The target is a VOC family protein from Actinomycetes.

Target sequence: MGPLADAEVVAFVPSSDLTRSGKFFAEVLGLTIVEATLYAVVARGAGTTVRITLVNELAPQPFTVLGWVVPDIGRAVADLTEHGVVFLRYPGMPQDVAGVWASPSGDKVAWFADPDGNVLSLTEFAGQLVTGAC

Starting nanobody binder, numbered sequentially along its chain: EVQLVESGGGLVQPGGSLRLSCAASDYTSSILGIGWYRQAPGKGREFVAAIYRNGGTLYADSVKGRFTISRDNSKNTVYLQMNSLRAEDTAVYYCAAALRSIEGPDYWGQGTQVTVSS

The predicted pose of the binder on its target:
């Protein structure tokens, strides 16, 4: 048994404005705020804890720092767009009009940003349809 | 190094008001936020309120609408205005400052007693 095999993962997301980030994760993404302190706001979703951590300066990087697996990416994109999310478009990437990219394997991905510019993602795995046939 | 000095605690009747002050010595631009925690007898320290470098504020649900945190940058002082005080607000109030974001305040004051009793 590996030392962390049964441990829950905590995701850390940097923020320069805990109030703004907390509102985004709660009101736009629908997570539950379970703690607020001087250093962090803690949000909880399905089986995952997201610790939104105060930092002095933030230089967001051009890769996904946190993502969700969703059963229907079209619905998820529509719902988040209705809540004001603008999905990212990358030059040269064959994304549809809503910003969804379909890989050759059939996995689908869409990217957006939190208020600090941290890149977030949604993924619908093509294998979900296969695994769902159990 | 940052030293934090609280003042303004005391005895007050229910429904009354107090204003706590936290003066920061050697204040630097590296302080990300200053806030207040409180500890009632037999309990752990509880977050009360914070004010951040960008002016944003955060409050515990138990004090929203009654307490207001503010800052005077010219005096490097943070204030906690405590209105509509209740017996359950009785505690030692600690000023705390954060320079790092990982697990807790980097600096604490020595605390100031607030007692709400009739």
């Amino acid at each position: 048994m590996g030392p962390l095999a049964d441990a829950e993962v905590v995701a850390f997301v940097p923020s320069s404005d805990l109030t703004r980030s907390g509102k985004f994760f709660a009101e736009v993404l629908g997570l539950t705020i379970v703690e607020a302190t001087l250093y962090a706001v803690v949000a909880r979703g399905a089986g995952t804890t997201v610790r939104i951590t105060l930092v002095n300066e933030l230089a967001p990087q051009p890769f996904t720092v946190l993502g969700w697996v969703v059963p229907d990416i079209g619905r998820a994109v529509a719902d988040l767009t209705e809540h004001g999310v603008v999905f990212l478009r990358y030059p040269g990437m064959p994304q549809d009009v809503a910003g969804v990219w379909a890989s050759p394997s059939g996995d689908k991905v869409a990217w957006f940003a939190d208020p600090d510019g941290n890149v977030l993602s949604l993924t619908e795995f093509a294998g979900q349809l296969v695994t769902g046939a159990c | 190094e940052v030293q934090l000095v609280e003042s303004g605690g005391g005895l007050v009747q229910p429904g009354g008001s107090l204003r706590l002050s936290c003066a920061a010595s050697d204040y630097t631009s590296s302080i990300l936020g200053i806030g207040w925690y409180r500890q009632a007898p037999g309990k752990g320290r509880e977050f009360v309120a914070a004010i951040y470098r960008n002016g944003g504020t955060l409050y515990a649900d138990s004090v929203k609408g009654r307490f207001t945190i503010s800052r005077d940058n010219s005096k490097n002082t943070v204030y906690l205005q405590m209105n509509s005080l209740r017996a359950e607000d009785t505690a030692v109030y600690y000023c705390a400052a954060a320079l790092r974001s990982i697990e807790g305040p980097d600096y604490w004051g020595q605390g100031t007693q607030v007692t709400v009793s009739s």

All structures and outcomes here come from computation, not measurement.

## Variant 1

Binder Leu32, in CDR1, rests against target Leu54, Val55 and Asn56, while the backbone of binder Gly104, in CDR3, hydrogen-bonds to target Tyr39. What do p.Leu32Tyr and p.Gly104Met do together?

Prediction: The variant scores far below the starting design, which remains the incumbent. No reliable binding arrangement emerges. Either larger side chain might crowd the interface.

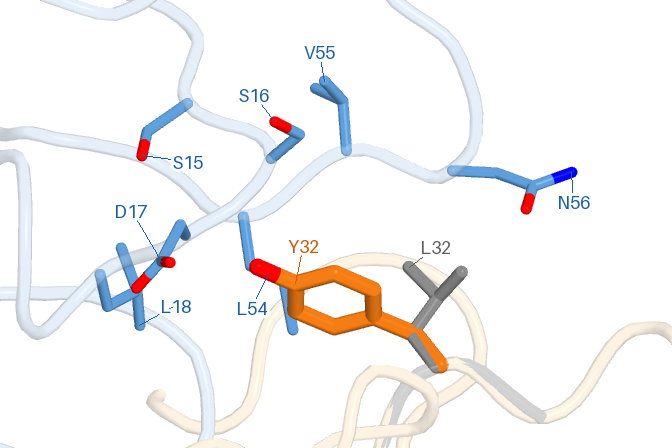
p.Leu32Tyr is overlaid on the incumbent's pose, with the old side chain gray, the new one orange and target residues, including Leu54, Val55 and Asn56, blue. Only one of the repeated predictions is pictured each time, with dashes for its possible hydrogen bonds; the text counts only contacts that most of the models share.

## Variant 2

Binder Gly35 (CDR1) grazes target Leu38, and the backbone of binder Thr57 (CDR2) hydrogen-bonds to Thr19 in a target helix. How do p.Gly35Leu and p.Thr57His fare?

Prediction: Predicted binding is greatly reduced, and the binder's placement is uncertain. Histidine could in principle keep a backbone bond, so lack of room for leucine is a plausible but unproven cause.

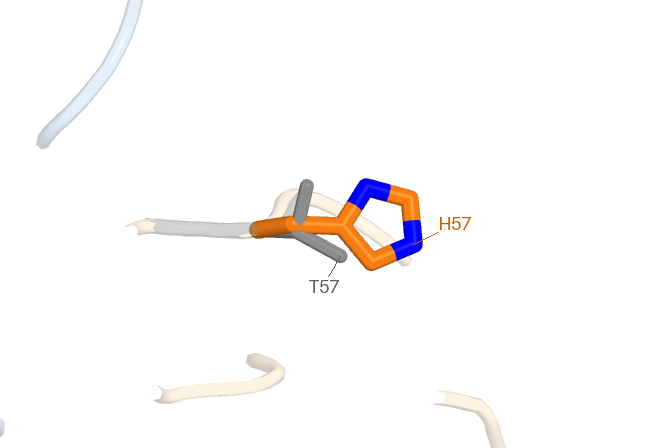
p.Thr57His is overlaid on the incumbent's pose, with no target residue near enough to draw.

## Variant 3

Binder Leu32 covers target Leu54 through Asn56, while binder Leu58 (CDR2) lightly contacts target Thr19, Ala36, Thr37 and Val41. What follows from p.Leu32Ala with p.Leu58Asn?

Prediction: The pair is predicted to destabilize the complex severely, leaving no dependable pose. Both replacements remove hydrophobic surface, which may weaken packing.

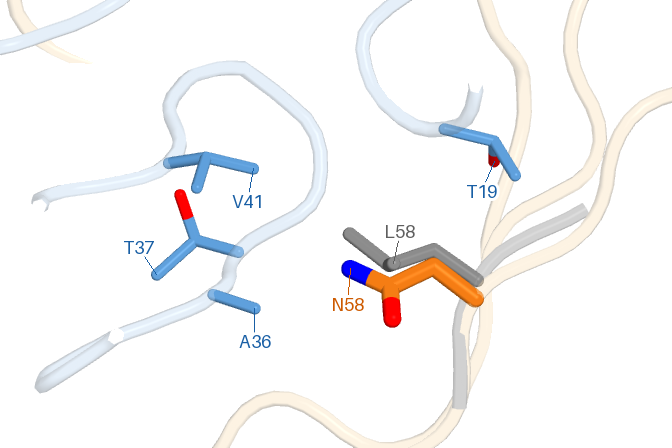
p.Leu58Asn appears beside target Thr19, Ala36, Thr37 and Val41.

## Variant 4

Binder Leu58 skims the patch around target Val41, and the binder's Gly104 backbone bonds to target Tyr39. What is the effect of p.Leu58Ile with p.Gly104Phe?

Prediction: The predicted effect is strongly negative, and new contacts cannot be assigned. Isoleucine's branching near the backbone or phenylalanine's large ring could be responsible.

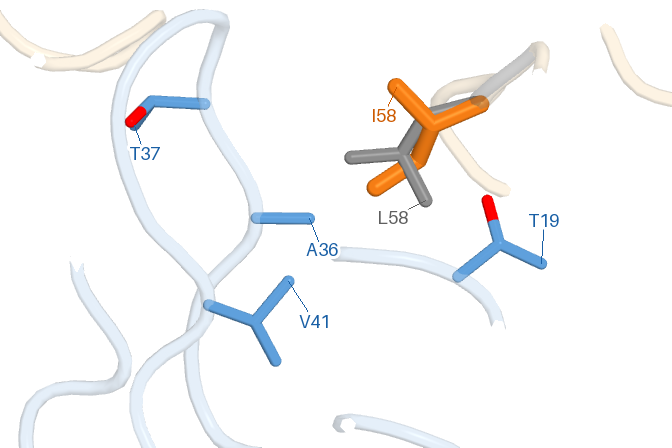
p.Leu58Ile is superimposed on the incumbent's pose near target Thr19, Ala36, Thr37 and Val41.

## Variant 5

In the binder's CDR3, Ala98 sits against target loop residues Leu38 and Tyr39, and Gly104 bonds to the latter. How does p.Ala98Val with p.Gly104Val compare with the incumbent?

Prediction: It scores far lower, without a trustworthy pose. Valine may overfill the space at position 98 or restrict the backbone at 104.

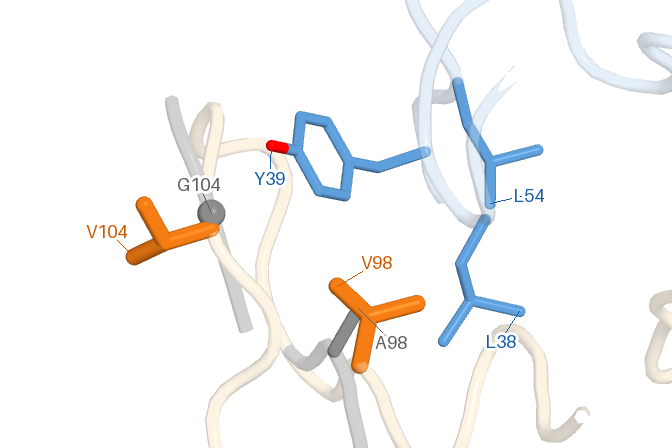
p.Ala98Val and p.Gly104Val are shown with target Leu38, Tyr39 and Leu54.

## Variant 6

Binder Arg53 (CDR2) hydrogen-bonds to target Asn56, as the binder's Gly104 backbone does to target Tyr39. What happens with p.Arg53Gln and p.Gly104Val?

Prediction: Predicted binding is sharply reduced, and the geometry is unresolved. The shorter glutamine may not reach target Asn56, though Val104, shared with the previous variant, is also suspect.

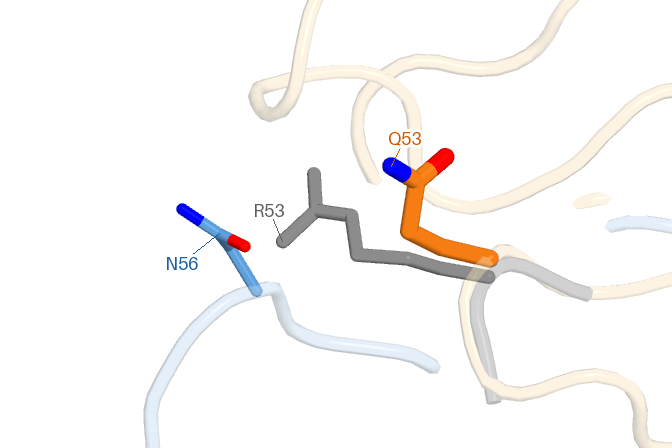
p.Arg53Gln is overlaid on the incumbent's pose beside target Asn56.

## Variant 7

Binder Leu32 lies against target Leu54 through Asn56, and binder Leu58 brushes target Thr19, Val41 and their neighbours. What comes of p.Leu32Phe and p.Leu58Phe?

Prediction: This variant scores below the incumbent, though less drastically than the earlier ones, and its pose is unreliable. The rings preserve hydrophobic character but may have an unsuitable shape at one or both sites.

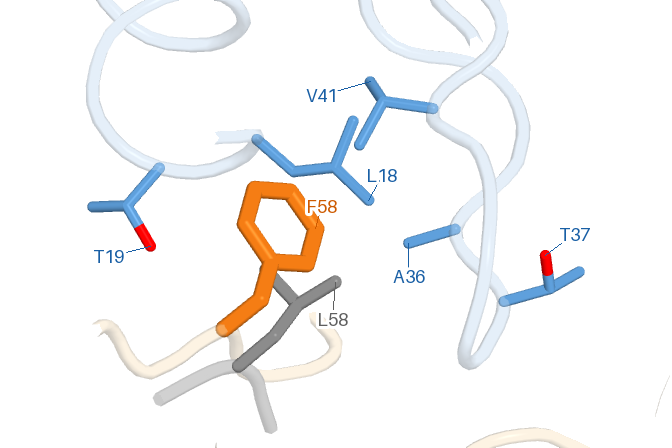
p.Leu58Phe is shown among target Leu18, Thr19, Ala36, Thr37 and Val41.

## Variant 8

Binder Ala97 (CDR3) has marginal contact with target Leu38 and with Tyr39, the target partner of binder Gly104. How does the complex respond to p.Ala97Val and p.Gly104Asp?

Prediction: The replacements are predicted to destabilize it greatly, so the starting design stays. Valine might disturb the base of CDR3, but with no credible pose, contacts cannot explain the loss.

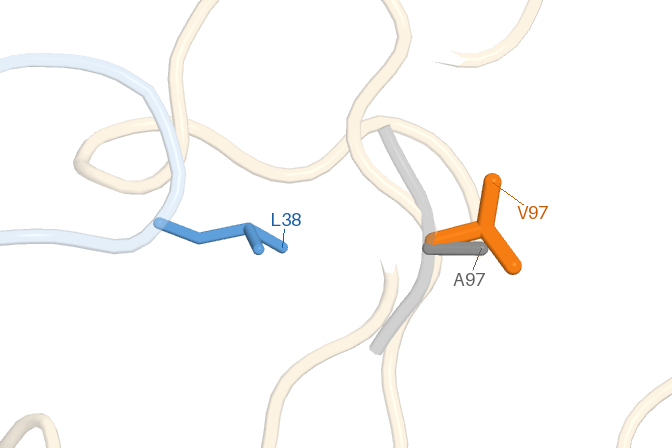
p.Ala97Val is superimposed on the incumbent's pose near target Leu38.

## Variant 9

Binder Ile34 (CDR1) just reaches target Leu38, while binder Gly104 bonds through its backbone to target Tyr39. What do p.Ile34Val and p.Gly104Trp yield?

Prediction: A large negative effect is predicted, with no well-defined complex. Tryptophan may be too bulky here, although trimming binder Ile34 could contribute.

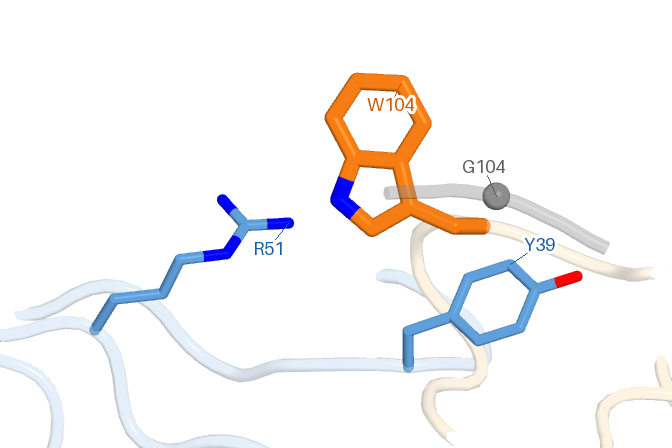
p.Gly104Trp is overlaid on the incumbent's pose near target Tyr39 and Arg51.

## Variant 10

Binder Leu32 contacts target Leu54, Val55 and Asn56, whereas binder Gly56 (CDR2) has no consistent target partner. What results from p.Leu32Met and p.Gly56Ser?

Prediction: Predicted binding is improved, and this variant becomes the incumbent. Binder Met32 keeps leucine's partners, binder Ser56 grazes target Asp17, and binder Asn54 gains a hydrogen bond to the target's Ser16 backbone. Flexible, unbranched methionine may fit better, or serine may help position CDR2, but their contributions cannot be separated.

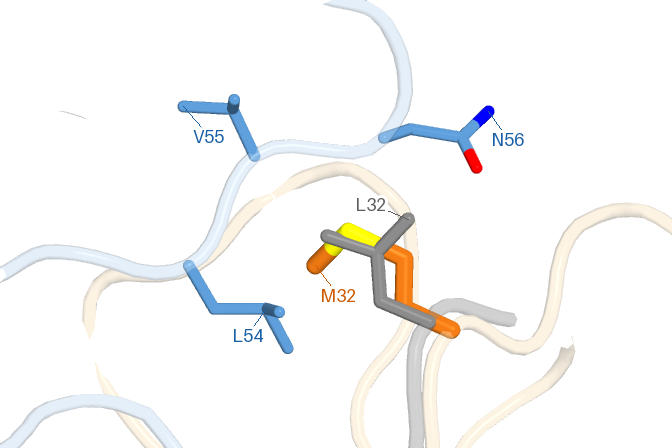
p.Leu32Met is shown against target Leu54, Val55 and Asn56.

## Variant 11

Binder Ile102 (CDR3) lightly touches target Tyr39 and Thr53, and binder Gly104 still bonds to that tyrosine. Where do p.Ile102Lys and p.Gly104Asp leave the design?

Prediction: It scores above the incumbent, and both replacements carry forward. Binder Lys102 brushes target Tyr39, and binder Asp104 keeps the backbone bond. Binder Asn54 switches its hydrogen bond from target Ser16 to Asp17.

Charged residues may suit a partly exposed loop. Glycine is evidently dispensable at 104, which casts suspicion on p.Ala97Val in variant 8, although the backgrounds differ.

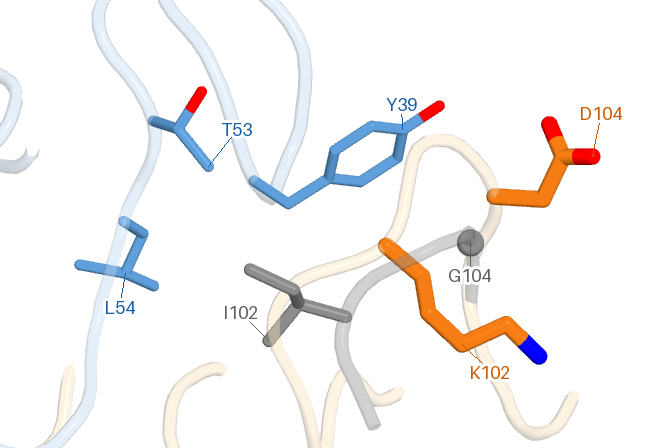
p.Ile102Lys and p.Gly104Asp appear with target Tyr39, Thr53 and Leu54.

## Variant 12

Binder Gly33 (CDR1) skims target Leu38, and binder Glu103 (CDR3) forms a salt bridge with target Arg51. What is expected of p.Gly33Arg with p.Glu103Gln?

Prediction: The predicted effect is strongly negative, and the binder cannot be placed reliably. Glutamine lacks the charge for the salt bridge, and arginine may not fit near target Leu38. Either could account for the drop.

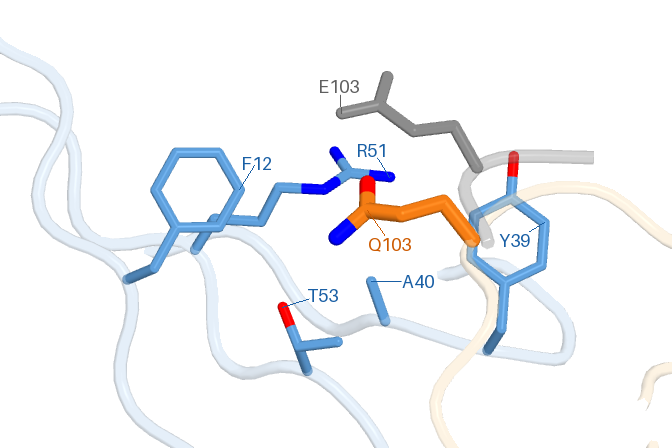
p.Glu103Gln is overlaid on the incumbent's pose among target Phe12, Tyr39, Ala40, Arg51 and Thr53.

## Variant 13

Neither Leu99 nor Arg100, in the binder's CDR3, makes lasting contact with the target. Do p.Leu99Phe and p.Arg100Glu make a difference?

Prediction: They are predicted to stabilize the complex, and both join the incumbent. The backbone of binder Phe99 hydrogen-bonds to target Tyr39, and binder Glu100 rests against target Asn56. In the binder's CDR2, Ser56 settles against target Asp17, Asn54 trades its bond to that aspartate for one to the target's Ser16 backbone, and Tyr52 loses its packing against target Leu18. Since Phe99 bonds through its backbone, the benefit may come from a better seated loop.

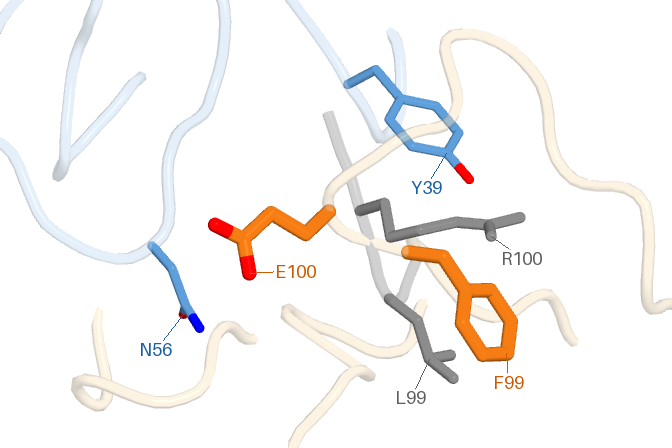
p.Leu99Phe and p.Arg100Glu are shown with target Tyr39 and Asn56.

## Variant 14

Binder Tyr52 (CDR2) hydrogen-bonds to the target's Leu38 backbone and presses against target Leu38 and Leu54. Binder Glu103 now only grazes target Tyr39 and Arg51. How do p.Tyr52Leu and p.Glu103Asp perform?

Prediction: Predicted binding is greatly reduced. Binder Leu52 meets target Leu18 and Leu54 but loses both bonding and packing with target Leu38. Binder Asp103 forms a salt bridge with target Arg51, while binder Asn54 and Ser56 exchange their previous contacts for hydrogen bonds to target Asp17. Losing tyrosine's ring and hydroxyl probably outweighs these polar gains, though neither replacement is tested alone.

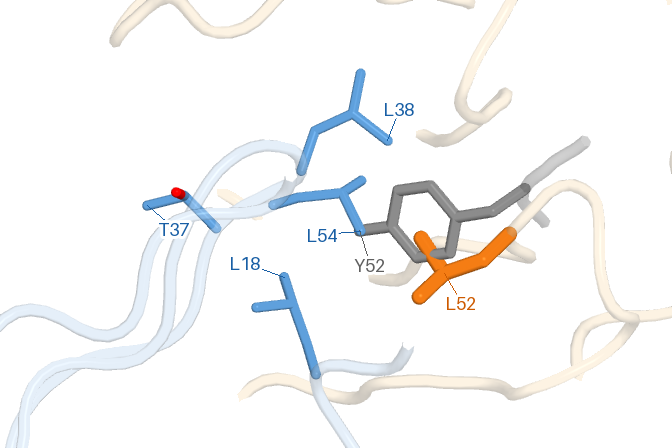
p.Tyr52Leu appears among target Leu18, Thr37, Leu38 and Leu54.

## Variant 15

Binder Ala98 nestles against target Leu38 and Tyr39, and the backbone of binder Asp104 bonds to the tyrosine. What do p.Ala98Leu and p.Asp104Gly bring?

Prediction: The variant scores far below the incumbent and adopts a different pose. Binder Leu98 lies against target Thr37 and Leu38, bonding backbone to backbone with the latter, while binder Gly104 has no persistent contact. Because glycine serves at 104 in earlier incumbents, leucine's bulk is the likelier cause.

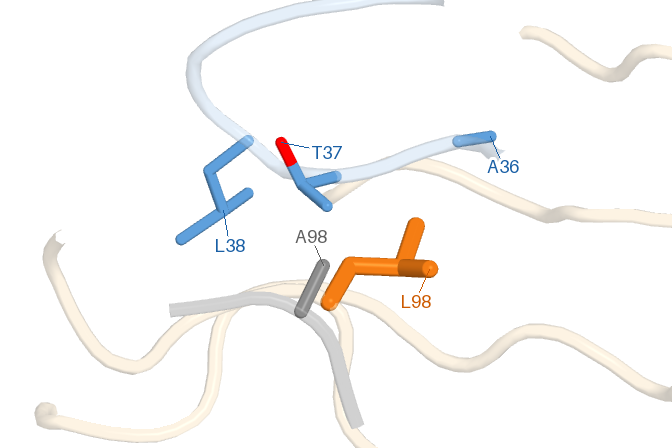
p.Ala98Leu is shown near target Ala36, Thr37 and Leu38, with the old binder superimposed on the new pose.

## What this target wants

The best design is variant 13, which scores far above the start and carries p.Leu32Met, p.Gly56Ser, p.Leu99Phe, p.Arg100Glu, p.Ile102Lys and p.Gly104Asp. Its interface is predicted with confidence.

Final sequence: EVQLVESGGGLVQPGGSLRLSCAASDYTSSIMGIGWYRQAPGKGREFVAAIYRNGSTLYADSVKGRFTISRDNSKNTVYLQMNSLRAEDTAVYYCAAAFESKEDPDYWGQGTQVTVSS

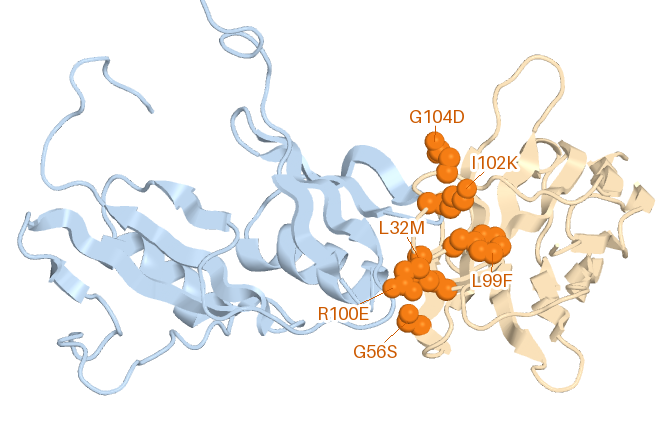
The whole final complex shows the target in pale blue and the binder in pale orange, with side chains that differ from the start as orange spheres.

The predictions favor a binder that encloses the target's Leu38–Tyr39 loop. Binder Tyr37, Phe47 and Tyr52 surround the leucine with aromatic rings, and both tyrosines hydrogen-bond to its backbone. The binder's small Ala98 fits against both loop residues, while its backbone at 99 and 104 bonds to target Tyr39, backed by packing from binder Lys102 and Pro105.

Around that center, the favored binder offers a medium-sized hydrophobic residue at 32, here methionine, to target Tyr39 and Leu54 through Asn56, and keeps Leu58 against target Leu18, Thr19 and Val41. Its polar Asn54, Ser56 and Thr57 meet target Ser16, Asp17 and Thr19, respectively, and its long Arg53 and Glu100 reach target Asn56.

The predictions argue against enlarging binder positions 33, 35, 97 and 98, placing alanine or a ring at 32, placing bulky hydrophobic residues at 104, or giving up Tyr52, Arg53, Leu58 or Glu103. Each of these cautions rests on paired replacements, so the blame for any single position remains an inference.